Client: My target is a Bacillus NUDIX hydrolase: MDYVTGLRKIVGHHPLILVGAVVIVMDKENRILLQKRKEPKELWGIPGGLMELGESIENTAKREVYEETGLLVEELALFNVFSGESYYRKLENKDEFYAITVVYSSTKFKGKLEISDDESLHLHFYNIDNLPEDMLITHRNILYDFLKKTKGLVVWFEHY

My starting design is a 76-residue minibinder: GAEEVRSRFDEFVSLAKLLKQPEKLTEEEIDEAVRRAKEAITEALALARADPSVSQDVRAIIQFELLFLLEFFRGR

Backbone model:
Amino acid sequence: MDYVTGLRKIVGHHPLILVGAVVIVMDKENRILLQKRKEPKELWGIPGGLMELGESIENTAKREVYEETGLLVEELALFNVFSGESYYRKLENKDEFYAITVVYSSTKFKGKLEISDDESLHLHFYNIDNLPEDMLITHRNILYDFLKKTKGLVVWFEHY
Amino acid sequence: GAEEVRSRFDEFVSLAKLLKQPEKLTEEEIDEAVRRAKEAITEALALARADPSVSQDVRAIIQFELLFLLEFFRGR
Repeated sequence: MDYVTGLRKIVGHHPLILVGAVVIVMDKENRILLQKRKEPKELWGIPGGLMELGESIENTAKREVYEETGLLVEELALFNVFSGESYYRKLENKDEFYAITVVYSSTKFKGKLEISDDESLHLHFYNIDNLPEDMLITHRNILYDFLKKTKGLVVWFEHY
Repeated sequence: GAEEVRSRFDEFVSLAKLLKQPEKLTEEEIDEAVRRAKEAITEALALARADPSVSQDVRAIIQFELLFLLEFFRGR
């Protein structure tokens, strides 16, 4: 039984603070691996998931990418940590949490893309100039911040 | 070509400047400026994707311009 499921049996729907990791997996062609999930709303997002008891956040990142995509990420670079009101979630079952999202990037990975869980609908390497419009907004904003810092990508209509 | 991309992008920027001071506009003026800005940046993106002389980074910038415009003016 995973950590959150077990904790919910004790605390019910009470708002939690949860820690997770996502990995911006980028190939040599400036493509970024995205995953379309059943929930929420069949949106594209950056692969990742929640930390388990006793797990380092680096191992969370590697484990979740492997479980969701079949890829073994060999090197992680810490990009940033995101938190706050925009990372609040209320699920359909009324569970509530605020996510602390640790973001890694990696350009070194092995393996073959494989959907092996029931939460994933599609996996695809998207070119950075042709990202899907049906993307989770927080993850799209994370990608923008990543490209801004690492490639100097700056838009004119950046929100103040 | 690249000249057409720049022309549509410049039109987008002109409209975006108006939209950064919306208190100076009527609701009808805001709606029209948003419509025109969406058209200009959407066309700029399509032209940029079709033109191999436009770098991938420039196309990515134009794409994010569109995505942020759509998010900021959702519902118009």

How does it sit?

Consultant: All structures and binding effects here are model predictions, not experimental findings. The binder's third helix does most of the work. Phe64 and Phe68 lie against the target's Tyr144, while Gln63 and Glu65 hydrogen-bond to target loop backbones. The first helix covers the target's Trp156 and Phe157. From here on, Asn30 and residues numbered above 76 are the target's, and the rest are the binder's. Each mutant is compared with the template, the best design so far.

Client: Explain what Asp57Ala/Leu67Arg/Leu69Arg does to binding.

Consultant: It greatly impairs predicted binding, and no reliable pose emerges. Leu67 normally rests on Glu133 and Arg140, and Leu69 on Phe157. Arginines probably suit these spots poorly, one facing another positive charge and the other an aromatic ring.

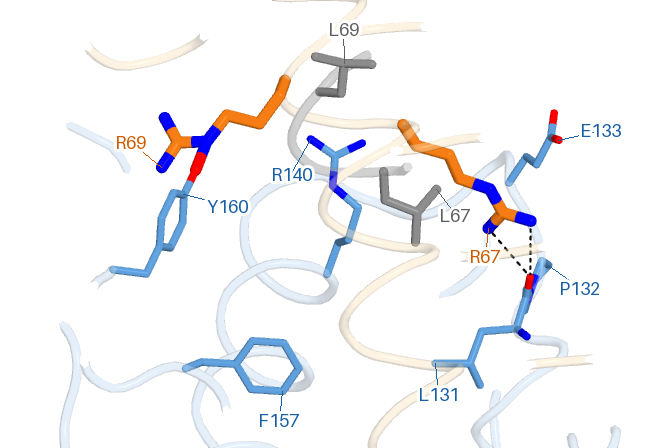
Leu67Arg and Leu69Arg near Glu133, Arg140 and Phe157, with old side chains gray, new ones orange and target residues blue. The close-ups each come from a single predicted structure, whose polar contacts are dashed; the text follows the consensus of the predictions, so the two can differ.

Client: Up, down, or flat after Gln56Asn/Arg59Asn/Phe64Lys/Leu69Tyr?

Consultant: Far down, by prediction, with no dependable placement. Lysine brings charge to Phe64's greasy site among Leu131, Tyr144 and Leu147. Removing Arg59's salt bridge to Asp129 may add to the damage.

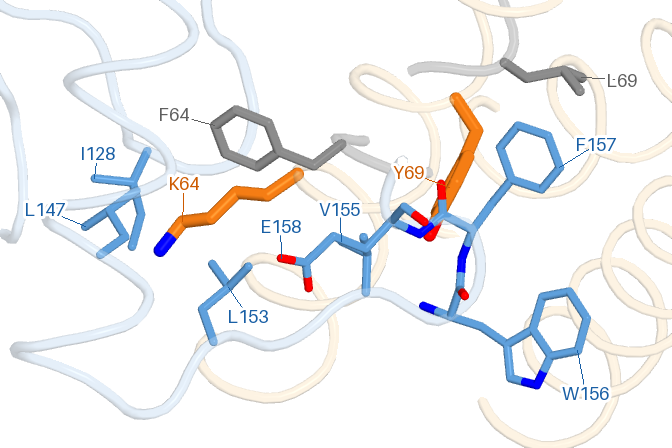
Phe64Lys and Leu69Tyr overlaid on the template's pose, near Leu147, Val155 and Phe157.

Client: Does binding rise with Ile61Val/Phe64Leu/Leu67Pro/Arg74Phe?

Consultant: No, it is expected to fall steeply, and the pose is uncertain. Proline lacks the backbone NH a helix needs, so it may distort the main binding helix, which also loses the Phe64 ring.

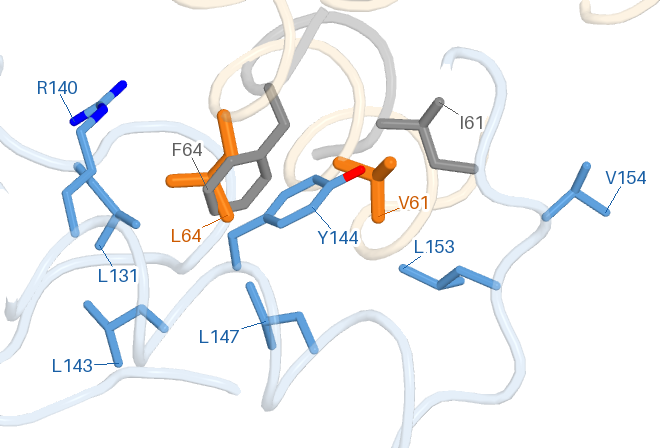
Phe64Leu and Ile61Val near Leu131, Tyr144 and Leu153.

Client: What does Val58Asp/Ile61Tyr do?

Consultant: It severely weakens modelled binding, leaving no trustworthy pose. Tyrosine may be too bulky where Ile61 meets Leu153. Val58 has no lasting target contact, so any harm from aspartate may come through the binder's own fold.

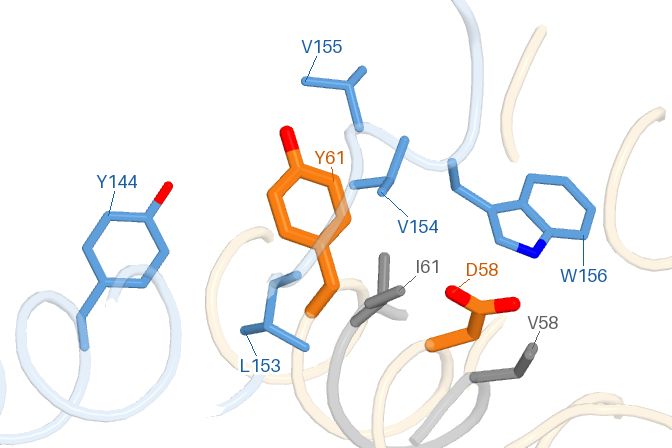
Ile61Tyr and Val58Asp with Leu153, Val155 and Trp156.

Client: Which way does Asp57Asn/Leu66Arg move binding?

Consultant: Up, in the prediction, and this mutant becomes the template. Leu66 has no steady partner, whereas Arg66 forms a salt bridge with Glu133, a plausible source of the gain even though Glu71's bridge to Arg140 disappears. Asn57, like the aspartate, only grazes Ile128 and Lys151.

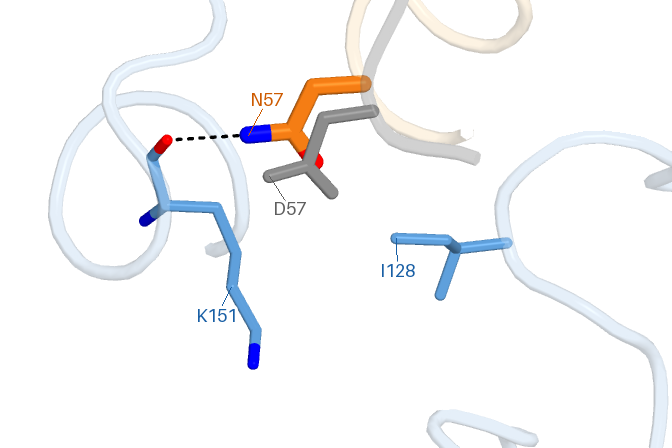
Asp57Asn beside Ile128 and Lys151.

Client: Determine whether binding rises after Phe9Tyr/Leu18Lys/Phe72Tyr.

Consultant: Yes, computed binding rises, and all three substitutions carry forward. Tyr72 keeps a ring on Phe157 while trading Tyr160 for His159. Tyr9 just brushes Trp156, and position 18 stays off the target. These small shifts do not clearly explain the gain.

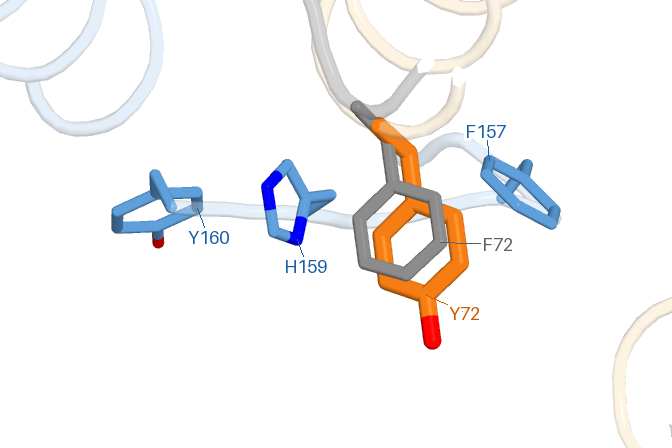
Phe72Tyr among Phe157, His159 and Tyr160.

Client: What is the effect of Asn57Glu/Phe68Trp?

Consultant: It sharply impairs predicted binding. Phe68 nestles among Arg140, Tyr144, Val155 and the tail from Phe157 onward, but tryptophan keeps only Tyr144, suggesting that the larger ring fits badly. Ala16 also loses Phe157, while Glu57 picks up Leu153.

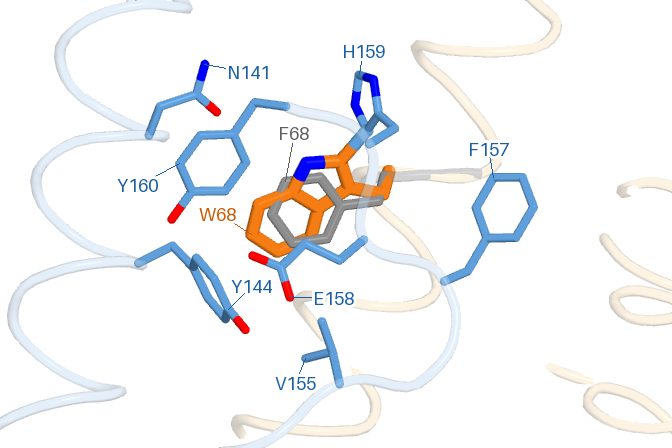
Phe68Trp near Tyr144, Val155 and Phe157.

Client: Up, down, or flat with Gln56Gly/Phe68Thr?

Consultant: Well down in the model, which finds no convincing pose. Threonine is probably too small and polar to fill Phe68's space. Glycine removes the side chain that hydrogen-bonds to Asn30 and may loosen the helix.

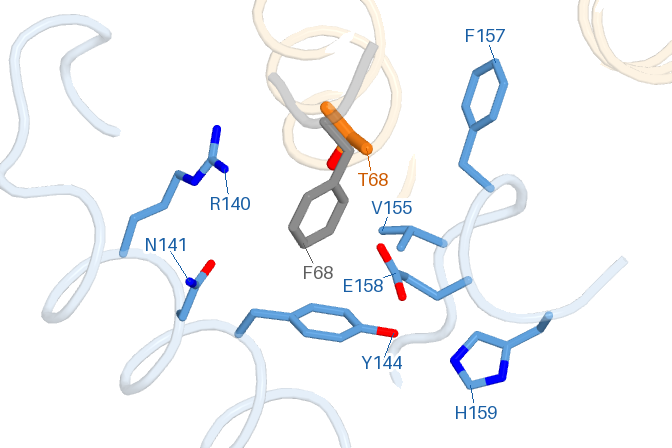
Phe68Thr near Arg140, Tyr144 and Phe157.

Client: Does Ala60Val/Ile61Val/Leu67Phe/Leu69Phe raise binding?

Consultant: Yes, it is predicted to rise, making this the template. Where Leu67 now touches only Glu133, Phe67 also reaches Leu131 and Arg140. Val60 adds bulk against Ile128, Asp129 and Leu153, Val61 keeps Leu153 but gives up Val155, and Phe69 stays on Phe157. Fuller hydrophobic packing may be responsible, though no single substitution can take the credit.

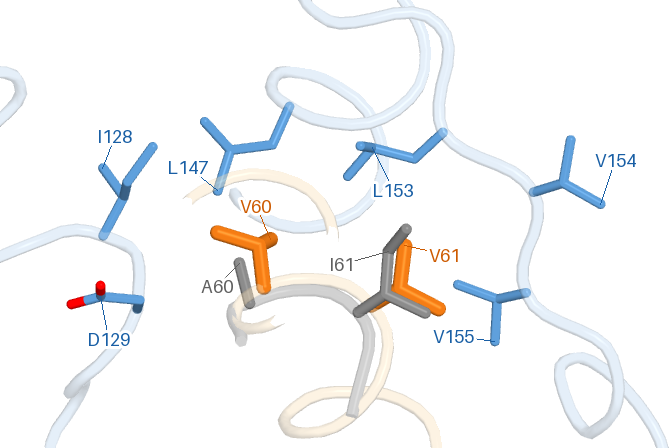
Ala60Val and Ile61Val near Ile128, Asp129 and Leu153.

Client: Explain what Phe68Trp/Glu71Arg does.

Consultant: It impairs modelled binding. Trp68 keeps Tyr144 and meets Asn141 but abandons Val155, Phe157 and Glu158, and Phe67 loses Leu131. Arg71 rests on Ile137 as glutamate does, so the oversized ring is the likelier cause.

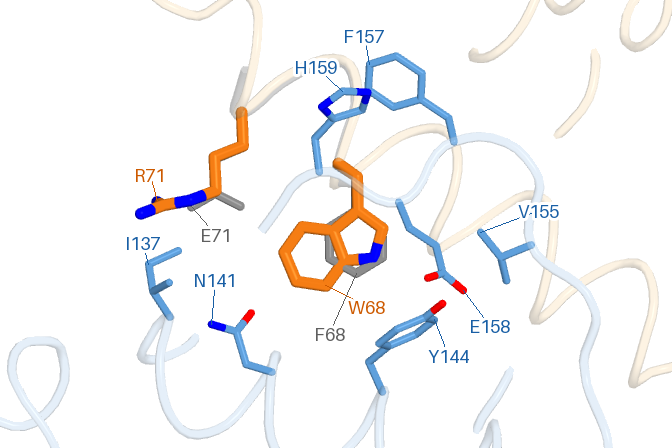
Phe68Trp and Glu71Arg near Ile137, Tyr144 and Phe157.

Client: Where does binding go after Ala16Arg/Lys20Leu/Phe64Trp/Phe67Asp?

Consultant: Far down, as computed, without a credible pose. Arginine may crowd Trp156 and Phe157 where little Ala16 fits, and aspartate replaces the Phe67 ring with a negative charge beside Glu133. With positions 20 and 64 also changed, the cause is unresolved.

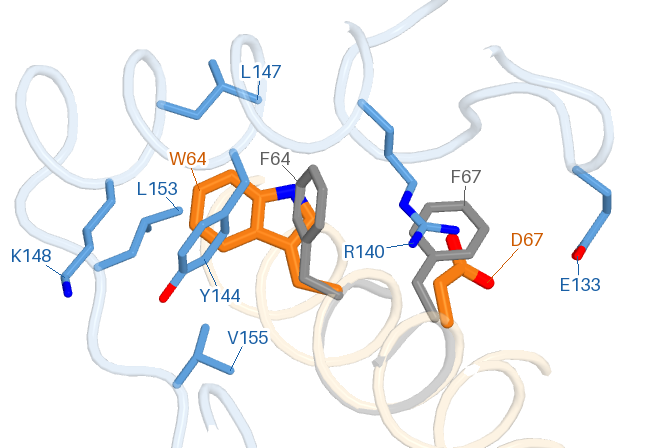
Phe64Trp and Phe67Asp overlaid on the template's pose, near Glu133, Arg140 and Tyr144.

Client: Does binding rise after Lys17Glu/Glu65Leu/Glu71Asn?

Consultant: No, predicted binding falls. Glu65 hydrogen-bonds to the backbone of Trp156 and Phe157, which leucine's side chain cannot do. Position 17 lets go of Trp156, Phe12 and Ala16 lose Phe157, and Asn71 hardly reaches Ile137. The grip on the target's tail seems to slacken.

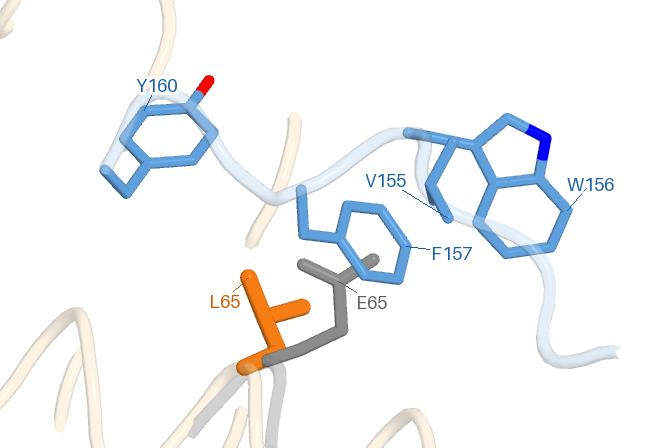
Glu65Leu beside Val155, Trp156 and Phe157.

Client: How does Gln63Leu/Arg66Tyr/Tyr72Arg affect binding?

Consultant: It is expected to weaken it. Leu63 still lies against the loop but lacks glutamine's hydrogen bonds to the backbone of Ile128, Asn130 and Leu131. Tyr66 turns the Glu133 salt bridge into a hydrogen bond, and Arg72 loses Phe157. Each could contribute.

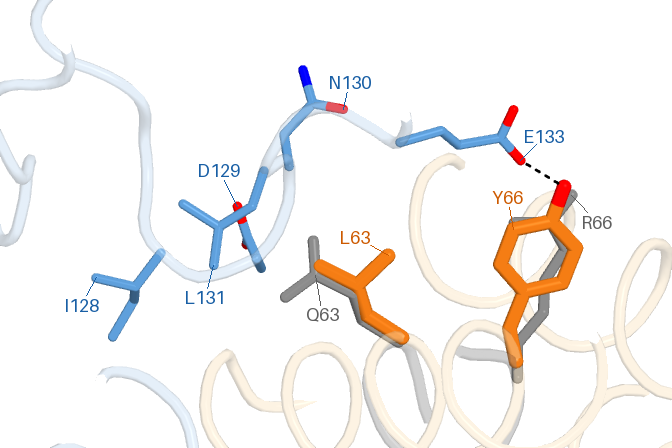
Gln63Leu and Arg66Tyr near Ile128, Asn130, Leu131 and Glu133.

Client: Up, down, or flat for Ala16His/Phe64Leu/Phe68Tyr/Glu71Gln?

Consultant: Steeply down, by prediction. Leu64 loses Leu131 and Leu147, while Tyr68 merely skims Tyr144 and Asp145, away from Val155 and Phe157. His16 gains a hydrogen bond to Tyr160, but the hydrophobic center appears to be dislodged.

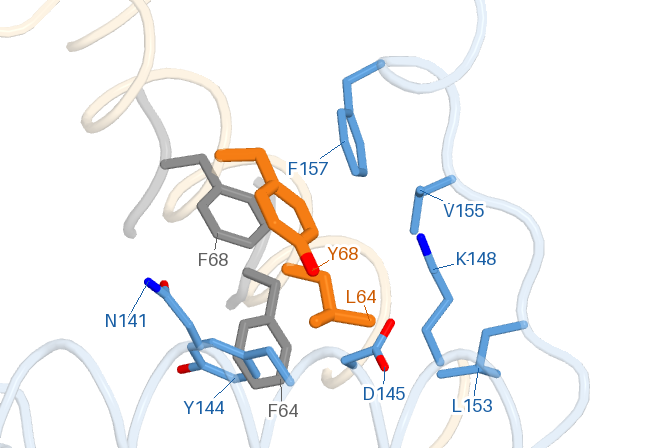
Phe64Leu and Phe68Tyr near Tyr144, Asp145 and Val155.

Client: Determine whether binding rises after Lys20Glu/Phe64Leu/Glu65Asn/Tyr72Lys.

Consultant: No, it falls a long way in the model. Leu64 again leaves Leu131 and Leu147, and Phe68 loses Tyr144. Asn65 keeps the backbone bond to Trp156 but not to Phe157, and positions 20 and 72 both release Tyr160. The interface seems to slip as a whole.

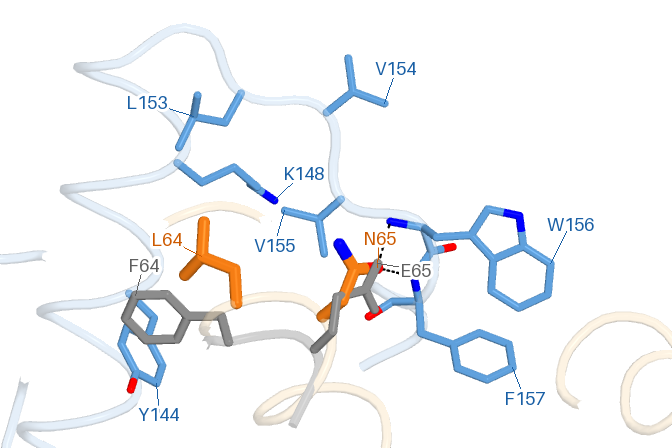
Phe64Leu and Glu65Asn near Tyr144, Val155 and Trp156.

Client: What does Tyr9Phe/Phe69Leu do?

Consultant: It leaves predicted binding about unchanged, so the template stays. Phe9 settles on Trp156 and Phe157, while Leu69, Phe12 and Glu65 give up contacts with Phe157. These changes may offset one another, and neither Tyr9 nor Phe69 looks essential.

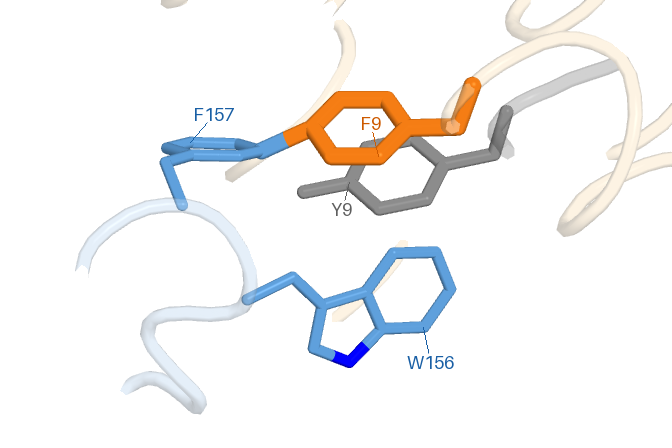
Tyr9Phe beside Trp156 and Phe157.

Client: Which way does binding go with Val13Trp/Phe64Val/Phe67Trp/Tyr72Met?

Consultant: Far down, as modelled. Val64 retains only Tyr144, probably being too short to fill the site. Trp67 trades Glu133 for Tyr144, and Met72 loses Tyr160. Trp13 adds His159, but its neighbors Phe12 and Ala16 come off Phe157.

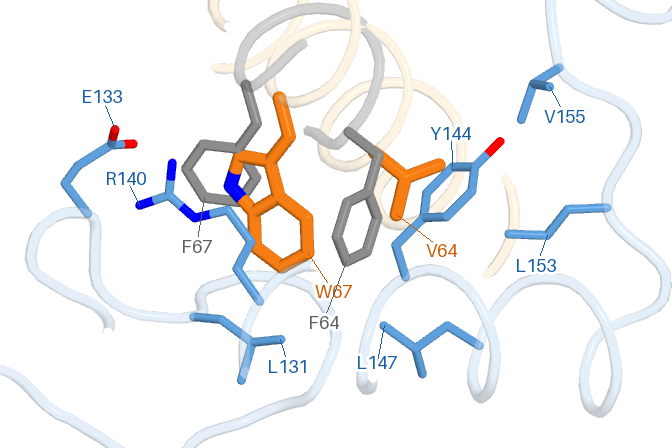
Phe67Trp and Phe64Val near Leu131, Arg140 and Tyr144.

Client: Is binding higher after Tyr9Phe/Glu65Asp/Phe67Leu/Glu71Asp?

Consultant: No, it is predicted to stay roughly flat, and the template is kept. Asp65 preserves the backbone bonds to Trp156 and Phe157, suggesting that the carboxylate matters more than its reach. Leu67 loses Leu131, perhaps balanced by Asp71's new salt bridge with Arg140.

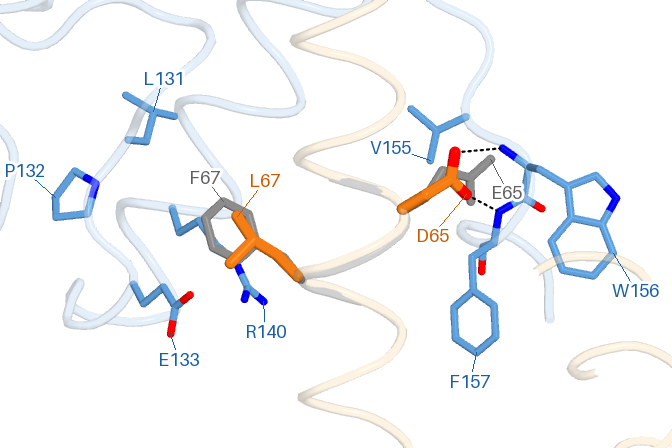
Glu65Asp and Phe67Leu near Glu133, Arg140, Trp156 and Phe157.

Client: Explain what Gln63Leu/Phe64Trp does to binding.

Consultant: It impairs computed binding. Trp64 keeps phenylalanine's partners and adds Arg140, Leu143 and Leu153, but Leu63 again forfeits the backbone hydrogen bonds. The extra packing may not repay that loss, or tryptophan may itself strain the fit.

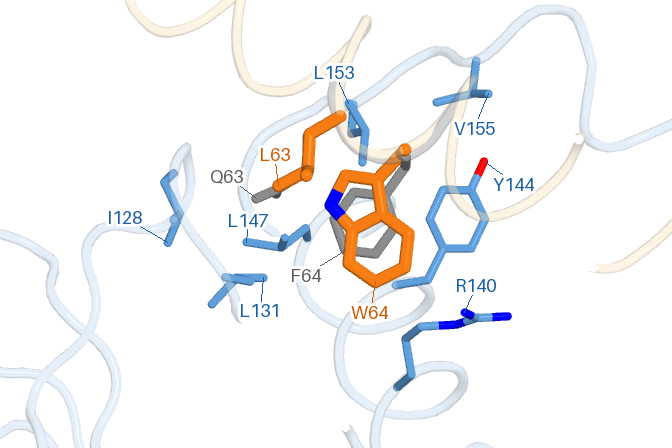
Phe64Trp and Gln63Leu near Ile128, Leu131, Tyr144 and Leu147.

Client: Which design is best overall?

Consultant: The standing template, which carries Phe9Tyr/Leu18Lys/Asp57Asn/Ala60Val/Ile61Val/Leu66Arg/Leu67Phe/Leu69Phe/Phe72Tyr. It is predicted to bind far better than the start, with a confidently modelled interface.

Its sequence is: GAEEVRSRYDEFVSLAKKLKQPEKLTEEEIDEAVRRAKEAITEALALARADPSVSQNVRVVIQFERFFFLEYFRGR

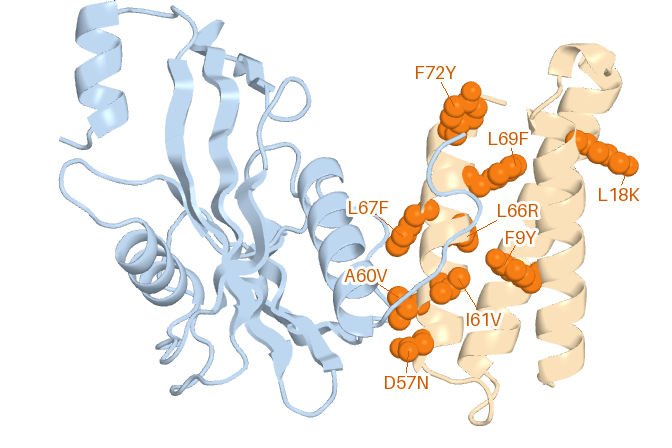
The final complex, with the target pale blue, the binder pale orange and side chains that differ from the start as orange spheres.

Client: What does this target want from a binder?

Consultant: The predictions favor a hydrophobic center held by polar anchors. Keep phenylalanine at 64, against Leu131, Tyr144 and Leu147, and at 68, between Tyr144 and Phe157. Every mutant replacing either fares worse, although always with other substitutions present.

For the anchors, they favor glutamine at 63 and glutamate or aspartate at 65 to bond with exposed target backbone, plus arginines at 59 and 66 facing Asp129 and Glu133. Around these, valines at 60 and 61, phenylalanine or leucine at 67 and 69, tyrosine at 72 and a small alanine at 16 all suit the modelled fit.

They argue against charges on the hydrophobic face, proline in the binding helix, larger or smaller residues at 64 and 68, and trading backbone hydrogen bonds for greasy contact.